# Side-chain requirements of a minibinder against RimI

The target was ribosomal protein S18 acetylase RimI from Alphaproteobacteria.

Target sequence: MKNTQNIQLRPATPDDVEPLTALSYKTIRVKYPDIIGADMVEGYIASGAVPQYYRDRNTFTRVAVLDGEVIGACALRGNAVDLMMVTLDHHRSGVGSALLSEAETILFADHGEISLESFRDNRQAVDFYAKHGWVMQEAFTDPDYGIAMVRMTKQRKD

Starting minibinder sequence: MKRKVEIEIRRDPDDPDSYILDVFVEGEEEPVLVLGLTEEEAELLRRHHEFTRFFLQAQLNRSSFEEFVKNARRMVRIFIKLLFNGFGFGS

Predicted complex (target, then binder):
Amino acid sequence: MKNTQNIQLRPATPDDVEPLTALSYKTIRVKYPDIIGADMVEGYIASGAVPQYYRDRNTFTRVAVLDGEVIGACALRGNAVDLMMVTLDHHRSGVGSALLSEAETILFADHGEISLESFRDNRQAVDFYAKHGWVMQEAFTDPDYGIAMVRMTKQRKD
Amino acid sequence: MKRKVEIEIRRDPDDPDSYILDVFVEGEEEPVLVLGLTEEEAELLRRHHEFTRFFLQAQLNRSSFEEFVKNARRMVRIFIKLLFNGFGFGS
């Protein structure tokens, strides 16, 4: 049940890298062992790539803030939603929808079709995007033991 | 001590628009993985060279050599997807 209506959306700053990293580690450890394997999750975390992701994409990232705390992020690249990350404590609170709506507004300003890729087995994410009007276009699996992915798109309303 | 992992990204001699990732493990004469890359994938892995090496090193440290070699292609492909898109996290 959504009852936190003081969520603020803003551009990321370099100071957000640390809290976004912490949020990501917690979320990734809970959600992704069953999708990509626990060893992959821990190896990715150990690599140091997560904070570097947020540093590299800082100017293309929007954050959701509640009571001074960063609780989610959406990173954009080209015509795509590159990452959607919401703290587990605020799932089903409308944070993801607010971030996605803002992302769509930004992306549709310059693009008639926008896209994303998701792990197929992240059913909650795929269902979330479908509820927001995104349409599955193709499934893709790396031919050499890859993980199943889906590409989804949405068209600008004209 | 654990065997060291090194990586090298080189241009495909047979296709100037393609690249190749070689993964080396200390003590092996030949790369344990030779993986074709697009130009965009190669640039991504070059930018994240040390993170890619650390990722593969962590995987080798946590598994047998045989298990590492068996899974190396899959692990690199997933790692590229996580670096490249970041999709599938959260929400």
């Amino acid at each position: 049940m959504k009852n936190t209506q003081n969520i603020q959306l803003r551009p990321a700053t370099p100071d957000d890298v640390e809290p976004l990293t912490a949020l990501s580690y917690k979320t990734i450890r809970v959600k992704y062992p069953d999708i990509i394997g626990a060893d992959m999750v821990e190896g990715y975390i150990a690599s140091g790539a997560v904070p570097q992701y947020y540093r590299d994409r800082n100017t293309f990232t929007r954050v959701a803030v509640l009571d001074g705390e960063v609780i989610g992020a959406c990173a954009l690249r080209g015509n795509a939603v590159d990452l959607m990350m919401v703290t587990l404590d605020h799932h089903r609170s409308g944070v993801g929808s607010a971030l996605l709506s803002e992302a769509e507004t930004i992306l549709f300003a310059d693009h008639g079709e926008i896209s994303l890729e998701s792990f197929r087995d992240n059913r909650q994410a795929v269902d979330f995007y479908a509820k927001h009007g995104w349409v599955m276009q193709e499934a893709f699996t790396d031919p050499d033991y890859g993980i199943a992915m889906v590409r989804m798109t949405k068209q600008r309303k004209d | 001590m654990k065997r060291k992992v090194e990586i090298e990204i080189r241009r495909d001699p047979d296709d100037p628009d393609s690249y190749i990732l070689d993964v080396f493990v200390e003590g092996e004469e030949e790369p344990v993985l030779v993986l074709g890359l697009t130009e965009e994938e190669a640039e991504l892995l070059r930018r994240h060279h040390e993170f890619t090496r650390f990722f593969l090193q962590a995987q080798l440290n946590r598994s047998s050599f045989e298990e590492f070699v068996k899974n190396a292609r899959r692990m690199v492909r997933i790692f590229i997807k996580l670096l490249f898109n970041g999709f599938g996290f959260g929400s």

All structures and binding outcomes described here were predicted by computation, and none was measured in an experiment.

## The binder's two helices

The first variant, R77E, altered Arg77 in binder helix 2, which lay against the target's Asp142 and formed a salt bridge with it. Predicted binding was weaker, so the starting sequence remained the working design. Glu77 could not be placed reliably, but replacing a positive charge with a negative one beside an aspartate probably turned attraction into repulsion.

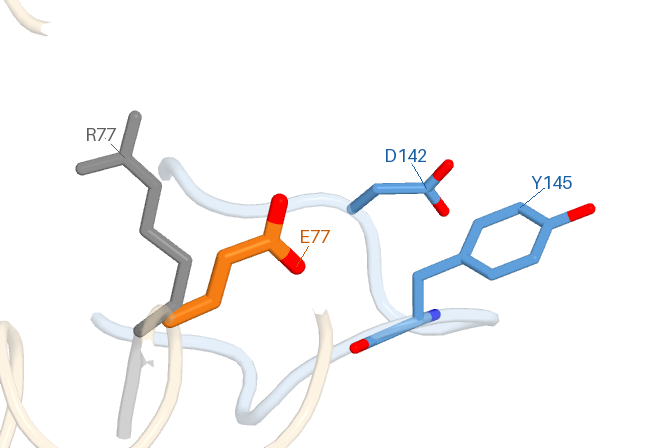
R77E beside target Asp142 and Tyr145, with the old side chain in gray, the new one in orange and target residues in blue. Throughout, dashed lines are the polar contacts of just the one model drawn; some don't hold up in repeat predictions, and the text doesn't count them.

In helix 1, F51N replaced a phenylalanine that rested on the target's Gly48, Ala49 and Gln52. This variant was predicted to bind far more strongly and became the working design. Asn51 touched target Ser47 and Ala49 and hydrogen-bonded to the Ser47 backbone, suggesting that a compact polar group suited this spot better than a bulky ring. Other contacts shifted too: binder Phe79 reached Ser47, and binder Arg77 lost its salt bridge to Asp142 while settling against target Asp144.

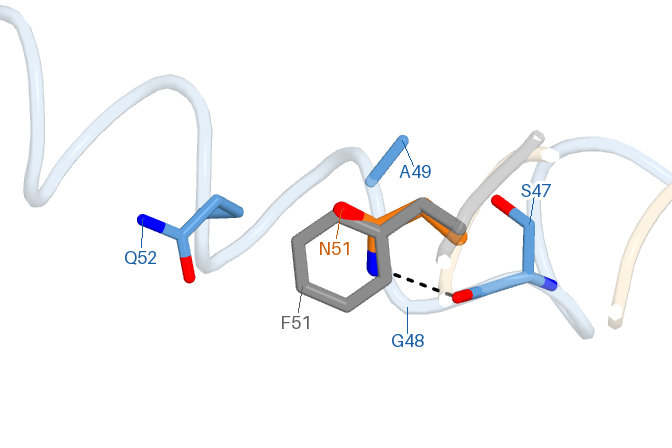
F51N with target Ser47, Gly48, Ala49 and Gln52.

One helical turn further on, F55L exchanged the ring lying on target Met40 and Gly43 for a branched aliphatic chain. Modelled binding was far weaker, and Phe55 was retained. Leu55 still met both residues, although binder Phe79 left target Ser47 and binder Gly88 lost a backbone hydrogen bond to target Met84. The local contacts did not explain so large an effect, but a flat ring may cover the surface over a glycine better than leucine can.

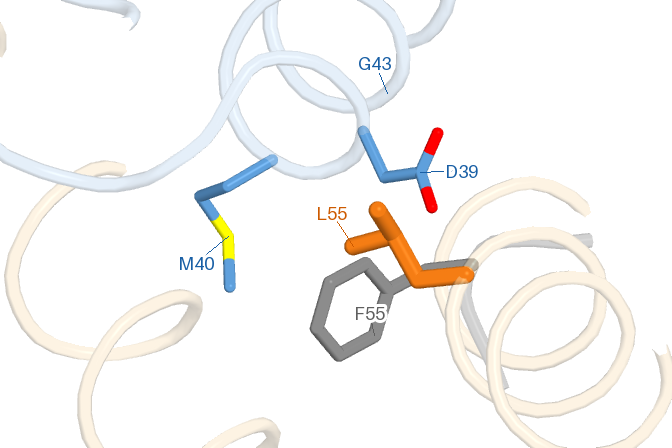
F55L near target Asp39, Met40 and Gly43, with the old binder laid onto the new pose.

N85E changed a helix 2 asparagine that only grazed the target's Tyr53, Arg77, Asp82, Leu83 and Glu117. The edit weakened predicted binding and was dropped. Glu85 pressed against Glu117, and the closeness of these like charges was the likely cost.

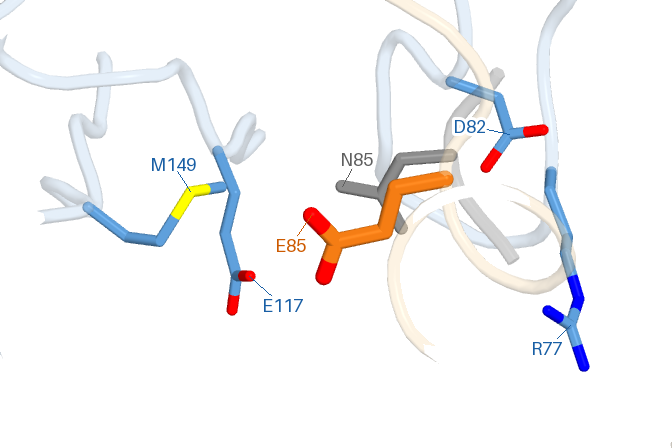
N85E among target Arg77, Asp82, Glu117 and Met149.

R77S revisited binder Arg77, which in the working design lay along target Asp144 and Tyr145 and formed a salt bridge with the aspartate. Computed binding was weaker, so the arginine stayed. Ser77 made only glancing contact with target Asp142. Together with the glutamate variant, this implied that the acidic patch favored a long, positively charged side chain.

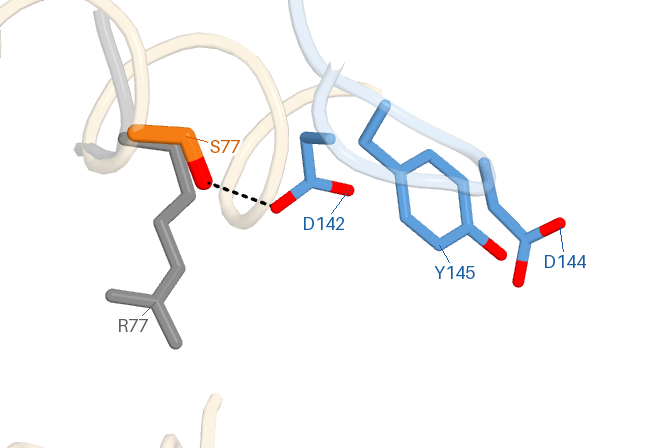
R77S with target Asp142, Asp144 and Tyr145.

The nearby edit R73K concerned another binder arginine that touched target Asp144 and paired with its charge. Predicted binding was essentially unchanged, and the edit was not adopted. Lys73 preserved both the contact and the salt bridge, so either basic residue appeared adequate here, even though the binder's terminal loop lost backbone hydrogen bonds to target Met84.

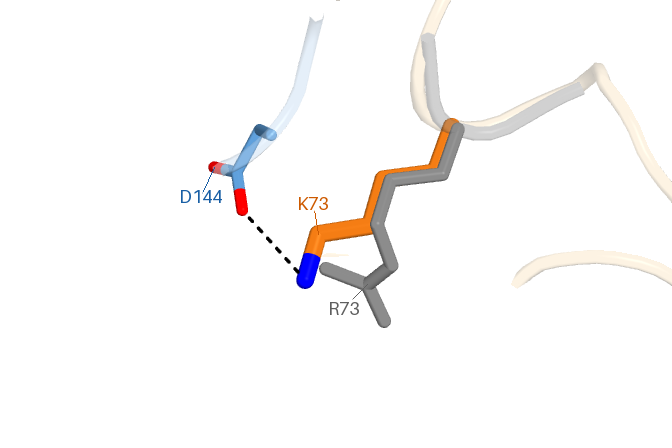
R73K next to target Asp144.

## The binder's C-terminal loop

F87L replaced a loop phenylalanine that sat among target Ile28, Tyr32, Ile36 and Tyr44, with its backbone hydrogen-bonded to Tyr32. The variant was expected to bind about as well as the working design and was set aside. Leu87 kept those neighbors and added target Phe119, but lacked the hydrogen bond. An aromatic ring therefore seemed dispensable at this position.

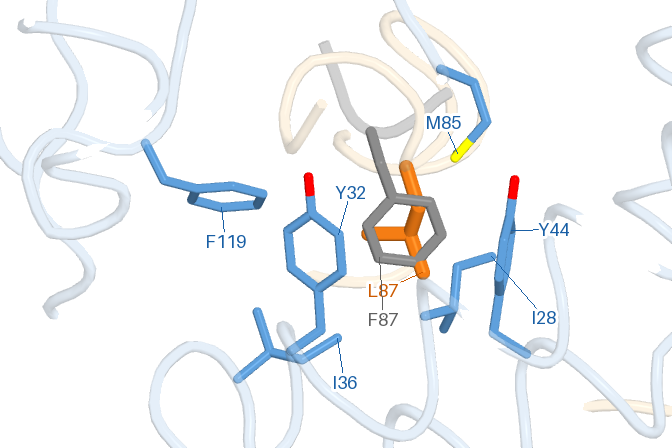
F87L among target Ile28, Tyr32, Ile36, Tyr44, Met85 and Phe119.

G88L added a side chain to binder Gly88, whose backbone was hydrogen-bonded to that of target Met84. It made little difference to predicted binding, and glycine was kept. Leu88 contacted target Val81, Leu83, Leu116, Glu117 and Ser118, while its backbone bonded to Tyr32 and Asn122 instead. Losses nearby may have offset these gains, since binder Phe87 parted from target Ile36 and binder Phe89 from target Tyr129.

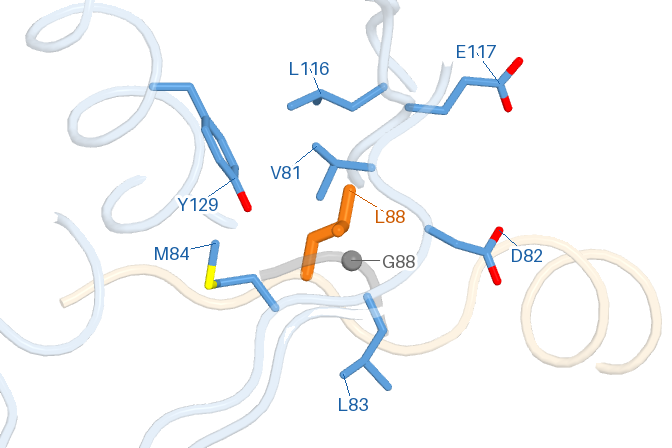
G88L with target Val81, Asp82, Leu83, Met84, Leu116, Glu117 and Tyr129.

With F87P, proline took the place of the ring that touched target Ile28, Tyr32, Ile36 and Tyr44. Stronger binding was predicted, and the edit joined F51N in the working design. Pro87 retained the Tyr44 contact and the backbone hydrogen bond to Tyr32, but now nestled among target Ser24, Val50, Tyr53, Tyr54, Leu83 and Met85. Binder Phe89 also gained contact with target Tyr32 and Phe119. Because proline restricts the backbone, it may have held the loop in a shape that fitted this largely hydrophobic pocket.

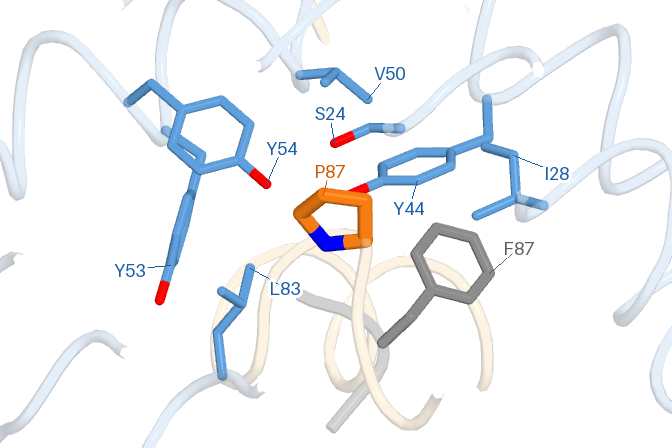
F87P among target Ser24, Ile28, Tyr44, Val50, Tyr53, Tyr54 and Leu83.

## Along binder helix 1

Q59L removed the amide through which binder Gln59 hydrogen-bonded to the backbone of target Asp39. Modelled binding held steady, and the working design was left as it was. Leu59 leaned on Asp39, while binder Phe55 and Arg62 picked up contacts with target Tyr44 and Glu42, respectively. The added packing plausibly compensated for the missing bond.

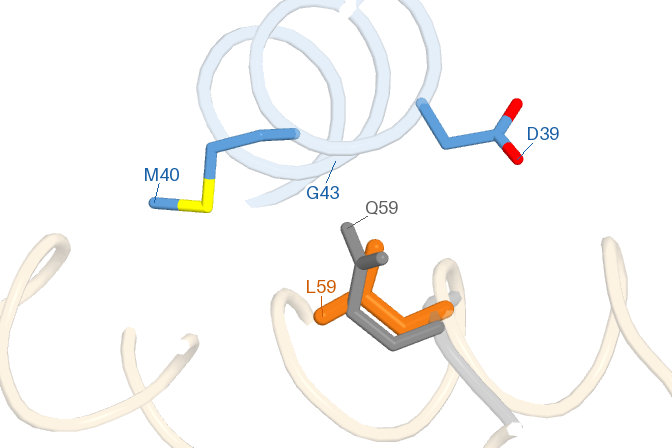
Q59L beside target Asp39, Met40 and Gly43.

E40D shortened binder Glu40, which had no persistent contact with the target. Predicted binding was neither appreciably stronger nor weaker, and the edit was not carried forward. Asp40 likewise found no lasting partner, so a change that preserved the charge presumably had little to disturb.

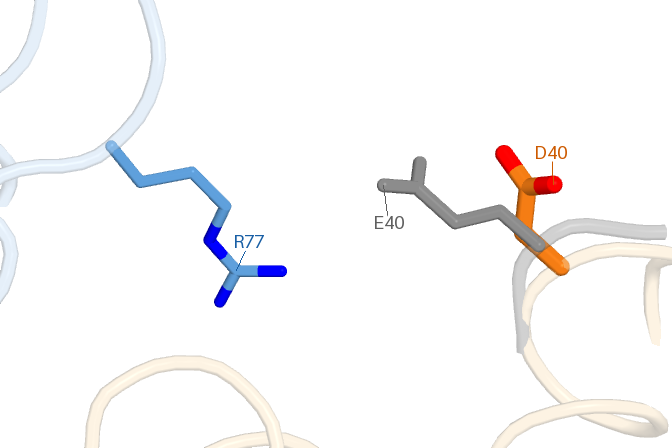
E40D shown with the target's Arg77.

## Contacts with the target's strands

In helix 2, K81M replaced a lysine that formed a salt bridge with target Glu117 and touched Met149. Predicted binding grew stronger, making this variant the working design. Met81 gave up the salt bridge but lay against target Phe119, Tyr145 and Met149, and binder Phe89 also reached Met149. A flexible nonpolar chain probably suited this cluster better than lysine, whose charge is costly to withdraw from water even when paired.

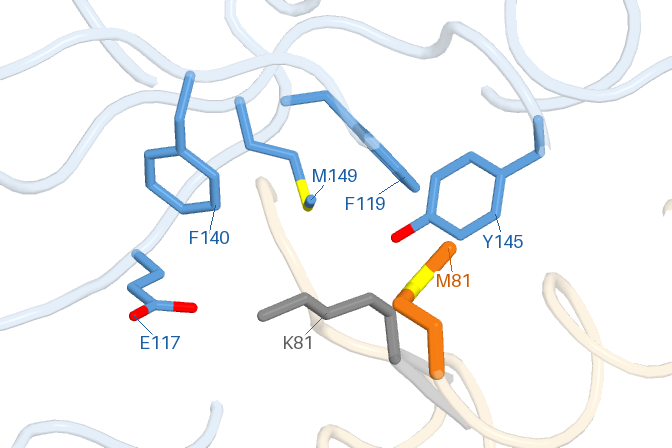
K81M with target Glu117, Phe119, Phe140, Tyr145 and Met149.

F89S altered a binder loop residue that touched target Glu117, Phe119 and Met149 and bonded through its backbone to Tyr32. Computed binding stayed about level, and Phe89 was retained. Ser89 preserved the backbone bond and contacted target Ser118 in place of the ring's former partners. The main chain may thus have mattered more here than the side chain.

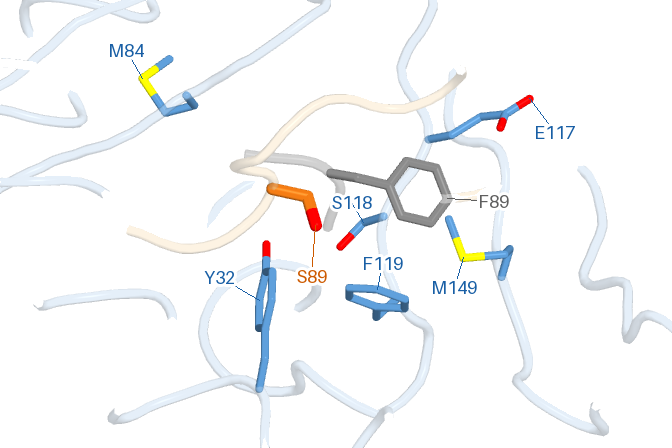
F89S near target Tyr32, Met84, Glu117, Ser118, Phe119 and Met149.

## Helical positions across the interface

Q59Y placed an aromatic ring where binder Gln59 bonded to the backbone of target Asp39. No clear change in predicted binding followed, so glutamine remained. Tyr59 rested on Asp39 without the hydrogen bond, and binder Phe79 and Leu82 gained contact with target Met40. As with leucine, packing seemed able to substitute for the polar interaction without improving on it.

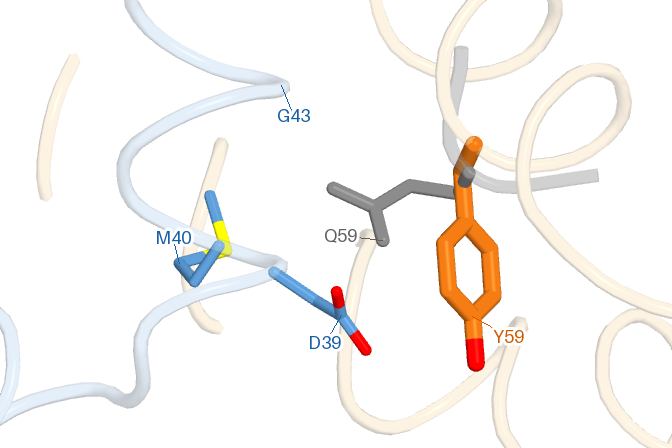
Q59Y beside target Asp39, Met40 and Gly43.

F84I changed a helix 2 phenylalanine that lightly brushed the target's Arg57, Arg77 and Asp82. The variant roughly matched the working design in predicted binding and was not taken up. Ile84 skimmed the same residues, suggesting that neither hydrophobic side chain contributed much against this charged surface.

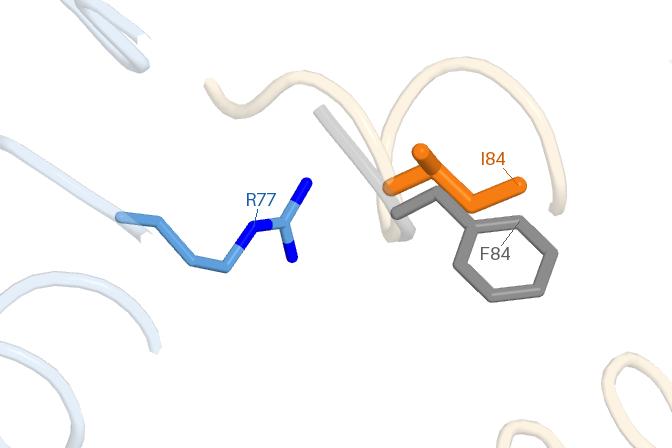
F84I next to the target's Arg77.

N51W introduced tryptophan in place of the helix 1 asparagine that touched target Ser47 and Ala49 and hydrogen-bonded to the Ser47 backbone. Predicted binding was far weaker, and Asn51 was kept. Trp51 still bonded to that backbone and lay on target Ala46 and Ser47, but binder Phe54, Arg62 and Pro87 lost contact with target Ser47, Glu42 and Tyr44, respectively. The hydrogen bond alone was apparently insufficient, and the large ring may have disturbed the seating of the binder.

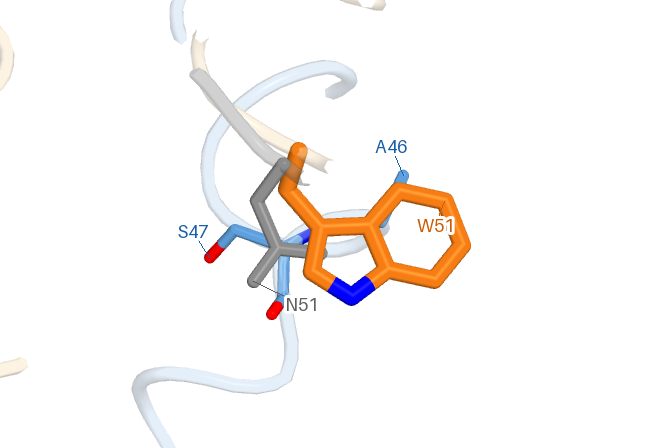
N51W near target Ala46 and Ser47, with the old binder laid onto the new pose.

## The whole interface

The best design overall carried F51N+K81M+F87P. It was predicted to bind far more strongly than the starting design, and its interface was modelled with confidence.

Final sequence: MKRKVEIEIRRDPDDPDSYILDVFVEGEEEPVLVLGLTEEEAELLRRHHENTRFFLQAQLNRSSFEEFVKNARRMVRIFIMLLFNGPGFGS

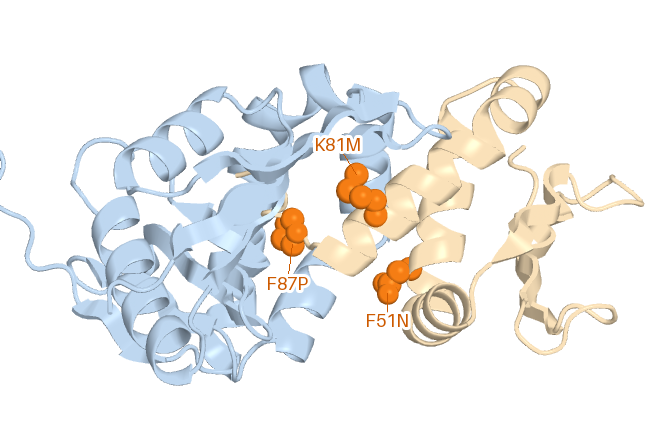
The final complex, with the target in pale blue, the binder in pale orange and the side chains that differ from the start as orange spheres.

On binder helix 1, the predictions favored a small polar residue at position 51, where asparagine bonded to the backbone of target Ser47, and an aromatic ring at position 55 over target Met40 and Gly43. On helix 2, they favored arginine at position 77 beside target Asp142 and Asp144, and nonpolar methionine at position 81 against target Phe119, Tyr145 and Met149. Either arginine or lysine served at position 73. Binder Met75, Ile78, Phe79 and Leu82 together covered target Ile36, Met40 and Tyr44, although these binder positions were never varied. In the loop, proline was preferred at position 87, within the target's tyrosine-rich pocket.

Binder positions 40, 59, 84, 88 and 89 tolerated the replacements tried, without benefit. The predictions argued against bulky aromatics at position 51, leucine in place of the ring at 55, loss of the positive charge at 77, and an acidic side chain at 85 next to target Glu117.